# Varying a nanobody against UPF0215 protein DRJ69_04765

The target is UPF0215 protein DRJ69_04765, from the TACK group.

Target sequence: MAGSATSYRNAHNLAVLSIEGGSLPGGFKVKGSKAALLGVLMRRFRVEDLSWRLVDVDGLDGTEKALELASELAPCDIVMLGGVSYAGFNLIDPVRLTEKLGRPVVVVVEERPDNEAVRAALIKHFEDWEERWRVFEELASRSPIVEVKPREGGPVYVEAVGMPIVEAEAIVKELTKWGRTPEPLRAARLLVKGVSRSLLKKLLSSDR

Starting nanobody: EVQLVESGGGLVQAGGSLRLSCVASGIPISNGFMAWYRQPPGNERDWVATISDWRISYADSVKGRFTVSRDNAKNTLYLQMNSLEPEDTATYYCWDARGLIWGQGTLVTVSS

This is the structural model for those sequences.
Amino acid sequence: MAGSATSYRNAHNLAVLSIEGGSLPGGFKVKGSKAALLGVLMRRFRVEDLSWRLVDVDGLDGTEKALELASELAPCDIVMLGGVSYAGFNLIDPVRLTEKLGRPVVVVVEERPDNEAVRAALIKHFEDWEERWRVFEELASRSPIVEVKPREGGPVYVEAVGMPIVEAEAIVKELTKWGRTPEPLRAARLLVKGVSRSLLKKLLSSDR
Amino acid sequence: EVQLVESGGGLVQAGGSLRLSCVASGIPISNGFMAWYRQPPGNERDWVATISDWRISYADSVKGRFTVSRDNAKNTLYLQMNSLEPEDTATYYCWDARGLIWGQGTLVTVSS
């Protein structure tokens, strides 16, 4: 039986910090490249604040940059991620975020995670694959994957750390107004495209 | 060490009430999501209710009959169960999401 809506606070009233990654055109195909990581604070379907950081493509700084964004945009009630892989395999670790922030983290993806395929890709491309793999392994040990079917579009897949999965499912349903993407993530995806384009213009002009 | 200890289970007639307690040690109950689950005989564990600083929610099967609450000073989570039905017969578990920690359970038997 799926959980029902809360009687204490509706998900609309939660301060949701969403984090999304962008790329510069051609960005993460070049070692040493940077990409934007955007944090957006939303309440009642309104963007209340935002900030961004640069992360290294395929680097190891994703989690620390996410923590910096969460600190700058605090307080939030929950963190919502559109996945754990950013700028290639620069990862944001939901378990570490929950531990450091004391706030739940909800991960929402549009395709069912295939951890065996992820592991194979990490082994193939990274000498430090075990460190990167641990992020996926730890998340899988803390949360089942739950399929959430919206009224339109395909399903999304939800994992959560720091809250029961039935609550995360309910929150995702409550925050999804159109299509299958929760509004905090949809807003962050649109906004990070703009930030990424502006960064590209700056980078191209600086080398003249 | 973090521990969760449930108590208050027992035998009760249909229509009756029970109050379950879950005493937490090693972790404050005020900062996170805590929940009650139950495992009916021969079945899997089912979610019952959740409480945190900002959210209280219930499974549809218990809504209106069960109330979750907590006393931060006693570091204790409660489940008030009213209008009990035989279908509520189960071992009830307290759960803490931060440490993925379960209590040992307390048996509730509702006779018809």

Every structure and binding outcome described here comes from computation, not from experiment.

## CDR2 and the target's glutamates

The first variant changes W to Y at position 54 and R to L at position 55 of the binder, numbering each chain sequentially. W54 rests against target R9, L14 and P104, while R55 forms salt bridges with target E167 and E174. The pair is predicted to impair binding, so the starting nanobody remains the working design. The variant cannot be placed reliably on the target, which leaves its contacts unknown. Lost charge pairing is a plausible cause, but the substitutions cannot be judged separately here.

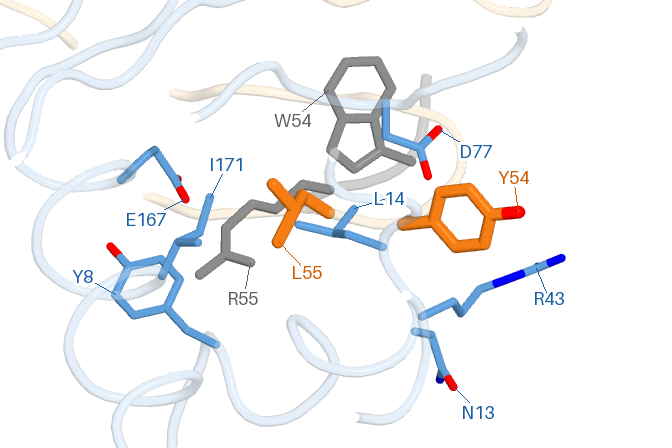
W to Y at position 54 and R to L at position 55, with old side chains in gray, new ones in orange and target residues, including L14 and E167, in blue. Dashes in these pictures mark polar contacts in a single prediction; some don't hold up in repeat predictions, and the text doesn't count them.

## CDR1 and CDR3 around target M163

In CDR1, the next substitution is F to W at position 33, where the phenylalanine touches target P104, M163, P164 and E167. This is predicted to improve binding, and W33 is carried forward. The binder shifts: W33 keeps those neighbours except P164, while binder W54 reaches target A11 and binder R55 gains a hydrogen bond to target Y8. The larger ring may help by settling CDR2 into a better position.

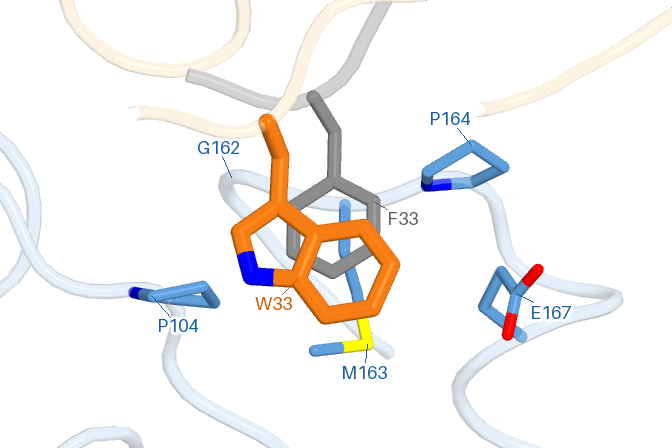
F to W at position 33, with target P104, M163, P164 and E167.

CDR3 then receives A to S at position 97 and L to N at position 100. In the working design, A97 lies against target G162 and L100 against target V161. Together they are predicted to improve binding, and both are kept. S97 stays beside G162 and N100 meets target R142, although binder R55 loses its hydrogen bond to target Y8. A polar amide probably suits an arginine neighbour better than leucine does, but this variant alone cannot assign the credit.

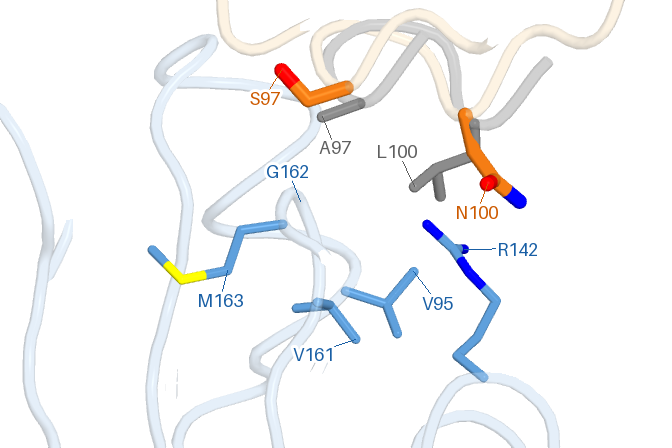
A to S at position 97 and L to N at position 100, with target R142, V161, G162 and M163.

## The CDR2 tip and the CDR3 edge

Back in CDR2, a variant combines W to R at position 54 with R to E at position 55. W54 contacts target R9, A11 and L14. R55 lies along target Y8, hydrogen bonds to the backbone of R9 and pairs with E167 and E174. The combination is predicted to impair binding severely and is discarded. No dependable model of the complex emerges. Chemically, a glutamate facing the target's glutamates should turn attraction into repulsion, and losing the aromatic ring at position 54 may add to the cost.

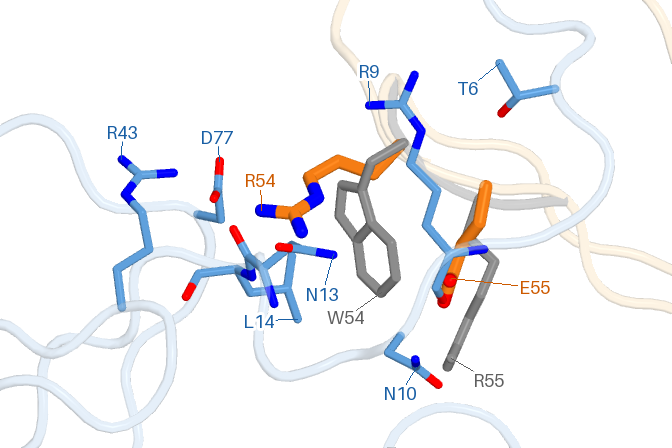
W to R at position 54 and R to E at position 55, laid onto the earlier design's pose, with target R9, L14, R43 and D77.

Changing N to Q at position 100 lengthens the binder side chain that meets target R142. Predicted binding is essentially unchanged, so N100 stays. The glutamine only grazes target R142, V161 and G162. Either amide seems acceptable, which suggests that a close fit to R142 is not essential.

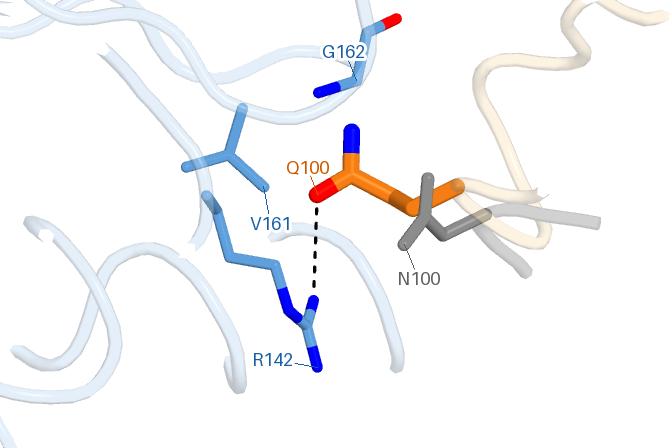
N to Q at position 100, with target R142, V161 and G162.

Next, W to Y at position 54 is made alone, replacing the ring that touches target R9, A11 and L14. This is predicted to leave binding about the same, and the working design keeps W54. With the binder repositioned, the tyrosine contacts target L14 and D77, so a different aromatic ring can apparently serve. That points to the loss of binder R55 as the likelier problem in the first variant, though the surrounding design has since changed.

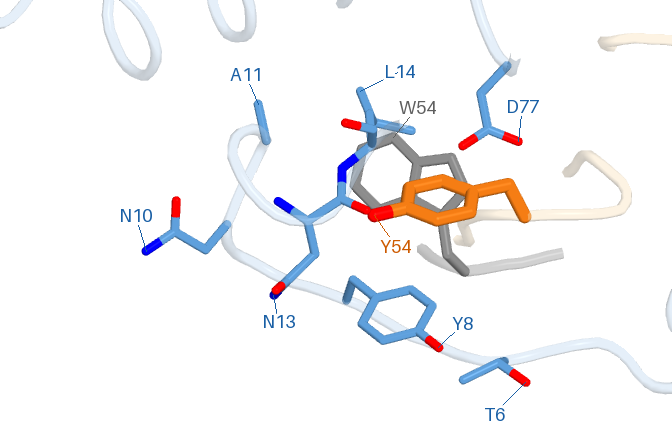
W to Y at position 54, with target A11, L14 and D77.

In CDR3, R to N at position 98 replaces an arginine that only brushes target G102. The substitution is predicted to improve binding and joins the working design. N98 has no lasting contact with the target, but the pose adjusts, and target P164 now meets binder W33 instead of binder W47. The benefit may therefore be indirect, as the asparagine's own contacts do not explain it.

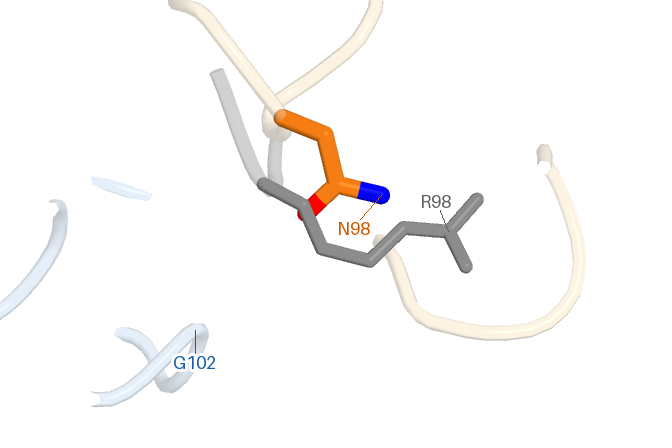
R to N at position 98, with target G102.

## CDR2 and CDR1 side by side

Another variant makes the substitution W to L at position 54. At this stage the tryptophan touches target R9, A11, L14 and I171. Leucine is predicted to impair binding greatly, so W54 is retained. The binder moves, leaving L54 against target L14 and D77. Tyrosine reaches those same neighbours without a penalty, so the difference probably lies in the broad, flat surface of an aromatic ring. Being hydrophobic does not appear to be enough.

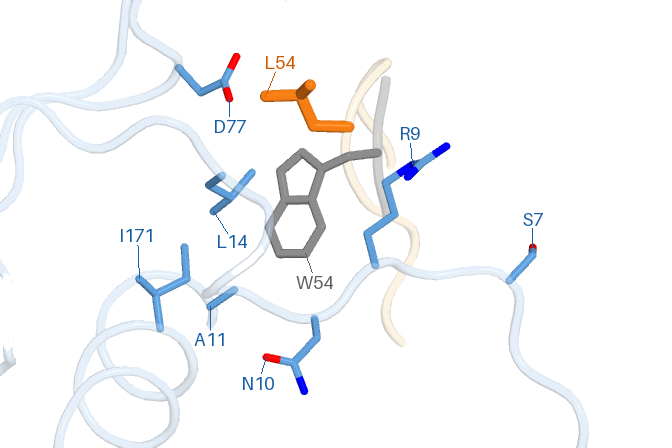
W to L at position 54, with target R9, A11, L14, D77 and I171.

With W to M at position 33, a flexible chain replaces the ring lying over target M163, P164 and E167. This is predicted to impair binding by a wide margin, and the variant is dropped. Of those neighbours, methionine retains only M163. The pose changes, and although binder W47 and W54 pick up contacts, binder R55 loses its salt bridge to target E174. The order of preference, tryptophan then phenylalanine then apparently methionine, suggests that a large rigid ring helps set the binder's orientation.

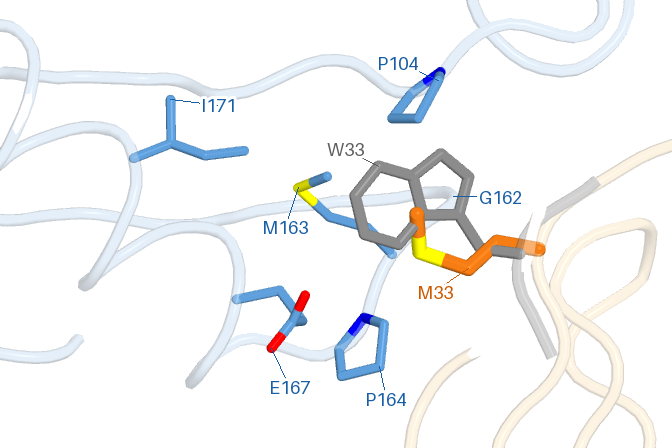
W to M at position 33, with target M163, P164 and E167.

One residue away, G to H at position 32 adds a side chain where the binder has no persistent target contact. The change is predicted to improve binding, and H32 is adopted. The histidine has no persistent contact either, but the binder shifts so that target P164 touches binder W47 again in place of W33. The contacts offer no clear explanation. One possibility is that replacing a flexible glycine restricts the shape of CDR1.

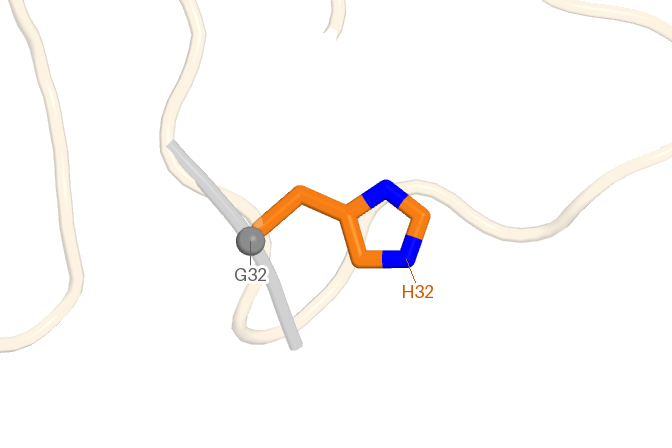
G to H at position 32, with no target residue near enough to be drawn.

## The surface facing target P164 and E167

The following variant changes T to Y at position 50. This small CDR2 residue sits against target P164 and E167 and hydrogen bonds to the glutamate. Tyrosine is predicted to impair binding sharply, so T50 stays. Y50 touches target M163, P164 and E167, but the hydrogen bond is gone, and binder W33 loses E167 as the pose shifts. New contacts from binder W95 and S97 to target G162 do not compensate. The ring is probably too bulky for a site where threonine holds its hydroxyl at a suitable distance.

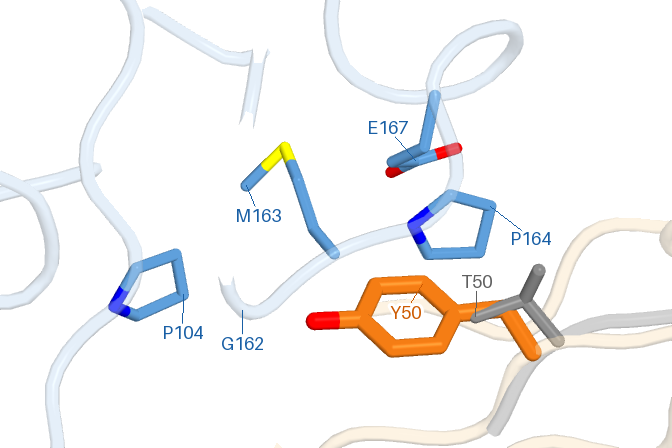
T to Y at position 50, with target M163, P164 and E167.

A to Y at position 35 then arrives together with S to T at position 57. Binder A35 makes only glancing contact with target P164, and binder S57 hydrogen bonds to target E167. The pair is predicted to impair binding heavily, and neither is kept.

T57 preserves the hydrogen bond and also touches target T6, while Y35 bonds to the backbone of target G162 and leans on M163 and P164. However, the binder moves, separating its W33 from target E167, its T50 from target P164 and its W54 from target R9. The much larger residue at position 35 is the likelier cause, though it is not tested alone. New local contacts can evidently come at the expense of established ones.

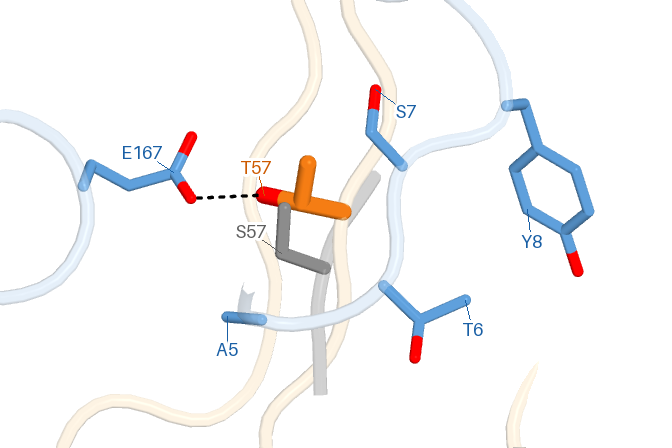
S to T at position 57, with target T6, S7, Y8 and E167.

At the base of CDR3, W to Y at position 95 shrinks a ring that contacts target M163 and P164. It is predicted to improve binding, so Y95 enters the working design. The tyrosine makes no stable target contact. Instead, binder W33 takes P164 back from binder W47, and binder S97 reaches M163. Removing bulk may let these neighbours sit more comfortably against the target.

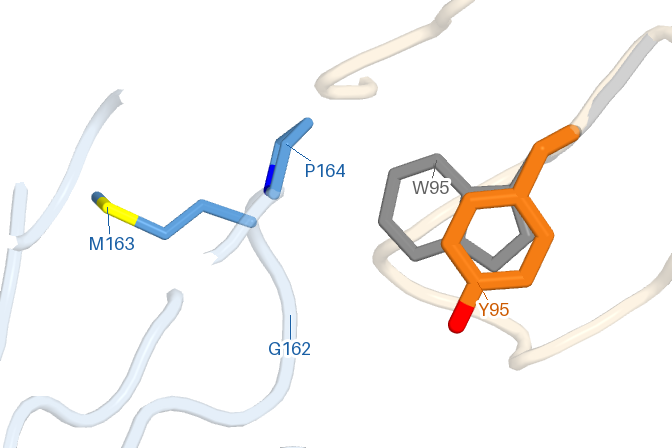
W to Y at position 95, with target G162, M163 and P164.

## The target loops around R9 and G162

W to Y at position 54 recurs in this new setting. The tryptophan now contacts target R9, N10, A11 and L14, and its backbone hydrogen bonds to R9. The substitution is predicted to make little difference to binding, and W54 remains. Y54 keeps a backbone bond to R9, touches L14 and hydrogen bonds to target D77. That polar contact may offset the smaller ring's reduced reach.

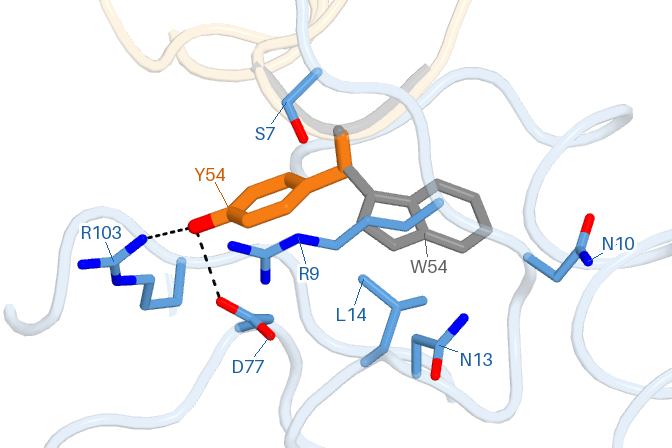
W to Y at position 54, with target R9, N10, L14 and D77.

S to A at position 97 restores the starting residue where serine touches target G162 and M163. Predicted binding holds roughly steady, so the working design keeps S97. Alanine lies against target M163 and P164, and the hydroxyl appears dispensable. This hints that position 100 supplies the gain in the earlier paired variant, although the intervening substitutions leave that uncertain.

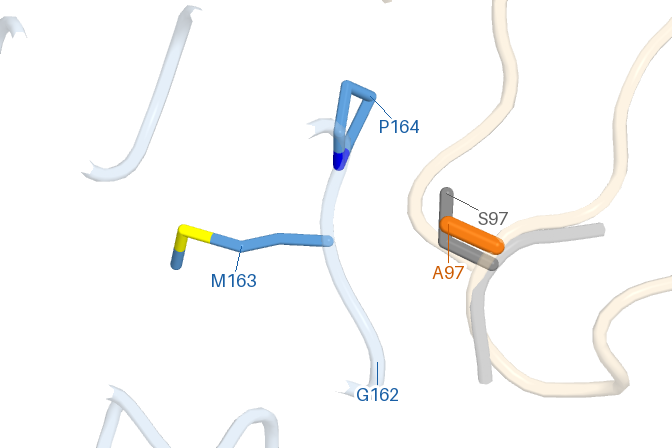
S to A at position 97, with target G162, M163 and P164.

## The whole interface

The best design carries G to H at position 32, F to W at position 33, W to Y at position 95, A to S at position 97, R to N at position 98 and L to N at position 100. Together these are predicted to improve binding greatly over the starting nanobody, and the interface is modelled with confidence.

Final nanobody: EVQLVESGGGLVQAGGSLRLSCVASGIPISNHWMAWYRQPPGNERDWVATISDWRISYADSVKGRFTVSRDNAKNTLYLQMNSLEPEDTATYYCYDSNGNIWGQGTLVTVSS

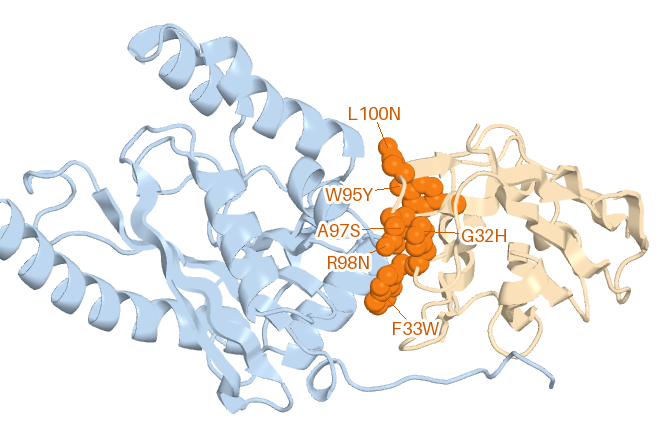
The whole final complex, with the target in pale blue, the binder in pale orange and the side chains that differ from the start as orange spheres.

## What this target wants from a binder

The predictions favor a large aromatic residue at binder position 33, covering target P104, M163, P164 and E167, with tryptophan the best of those tried. They also favor an aromatic ring at position 54 beside target L14, where tryptophan and tyrosine perform alike. Target E167 is the polar centre of the modelled interface, accepting hydrogen bonds from binder T50 and S57 and a salt bridge from binder R55, which also pairs with target E174.

Around this core, the favored binder has an amide at position 100 near target R142 and a small residue, serine or alanine, at position 97. Binder H32, Y95 and N98 are each preferred despite lacking stable target contacts, so positions bordering the interface deserve attention too.

The predictions argue against replacing the rings at positions 33 and 54 with aliphatic chains, and against a bulky ring at position 50. With less certainty, because the evidence comes from paired substitutions, they also discourage a large side chain at position 35 and removal of the positive charge at position 55.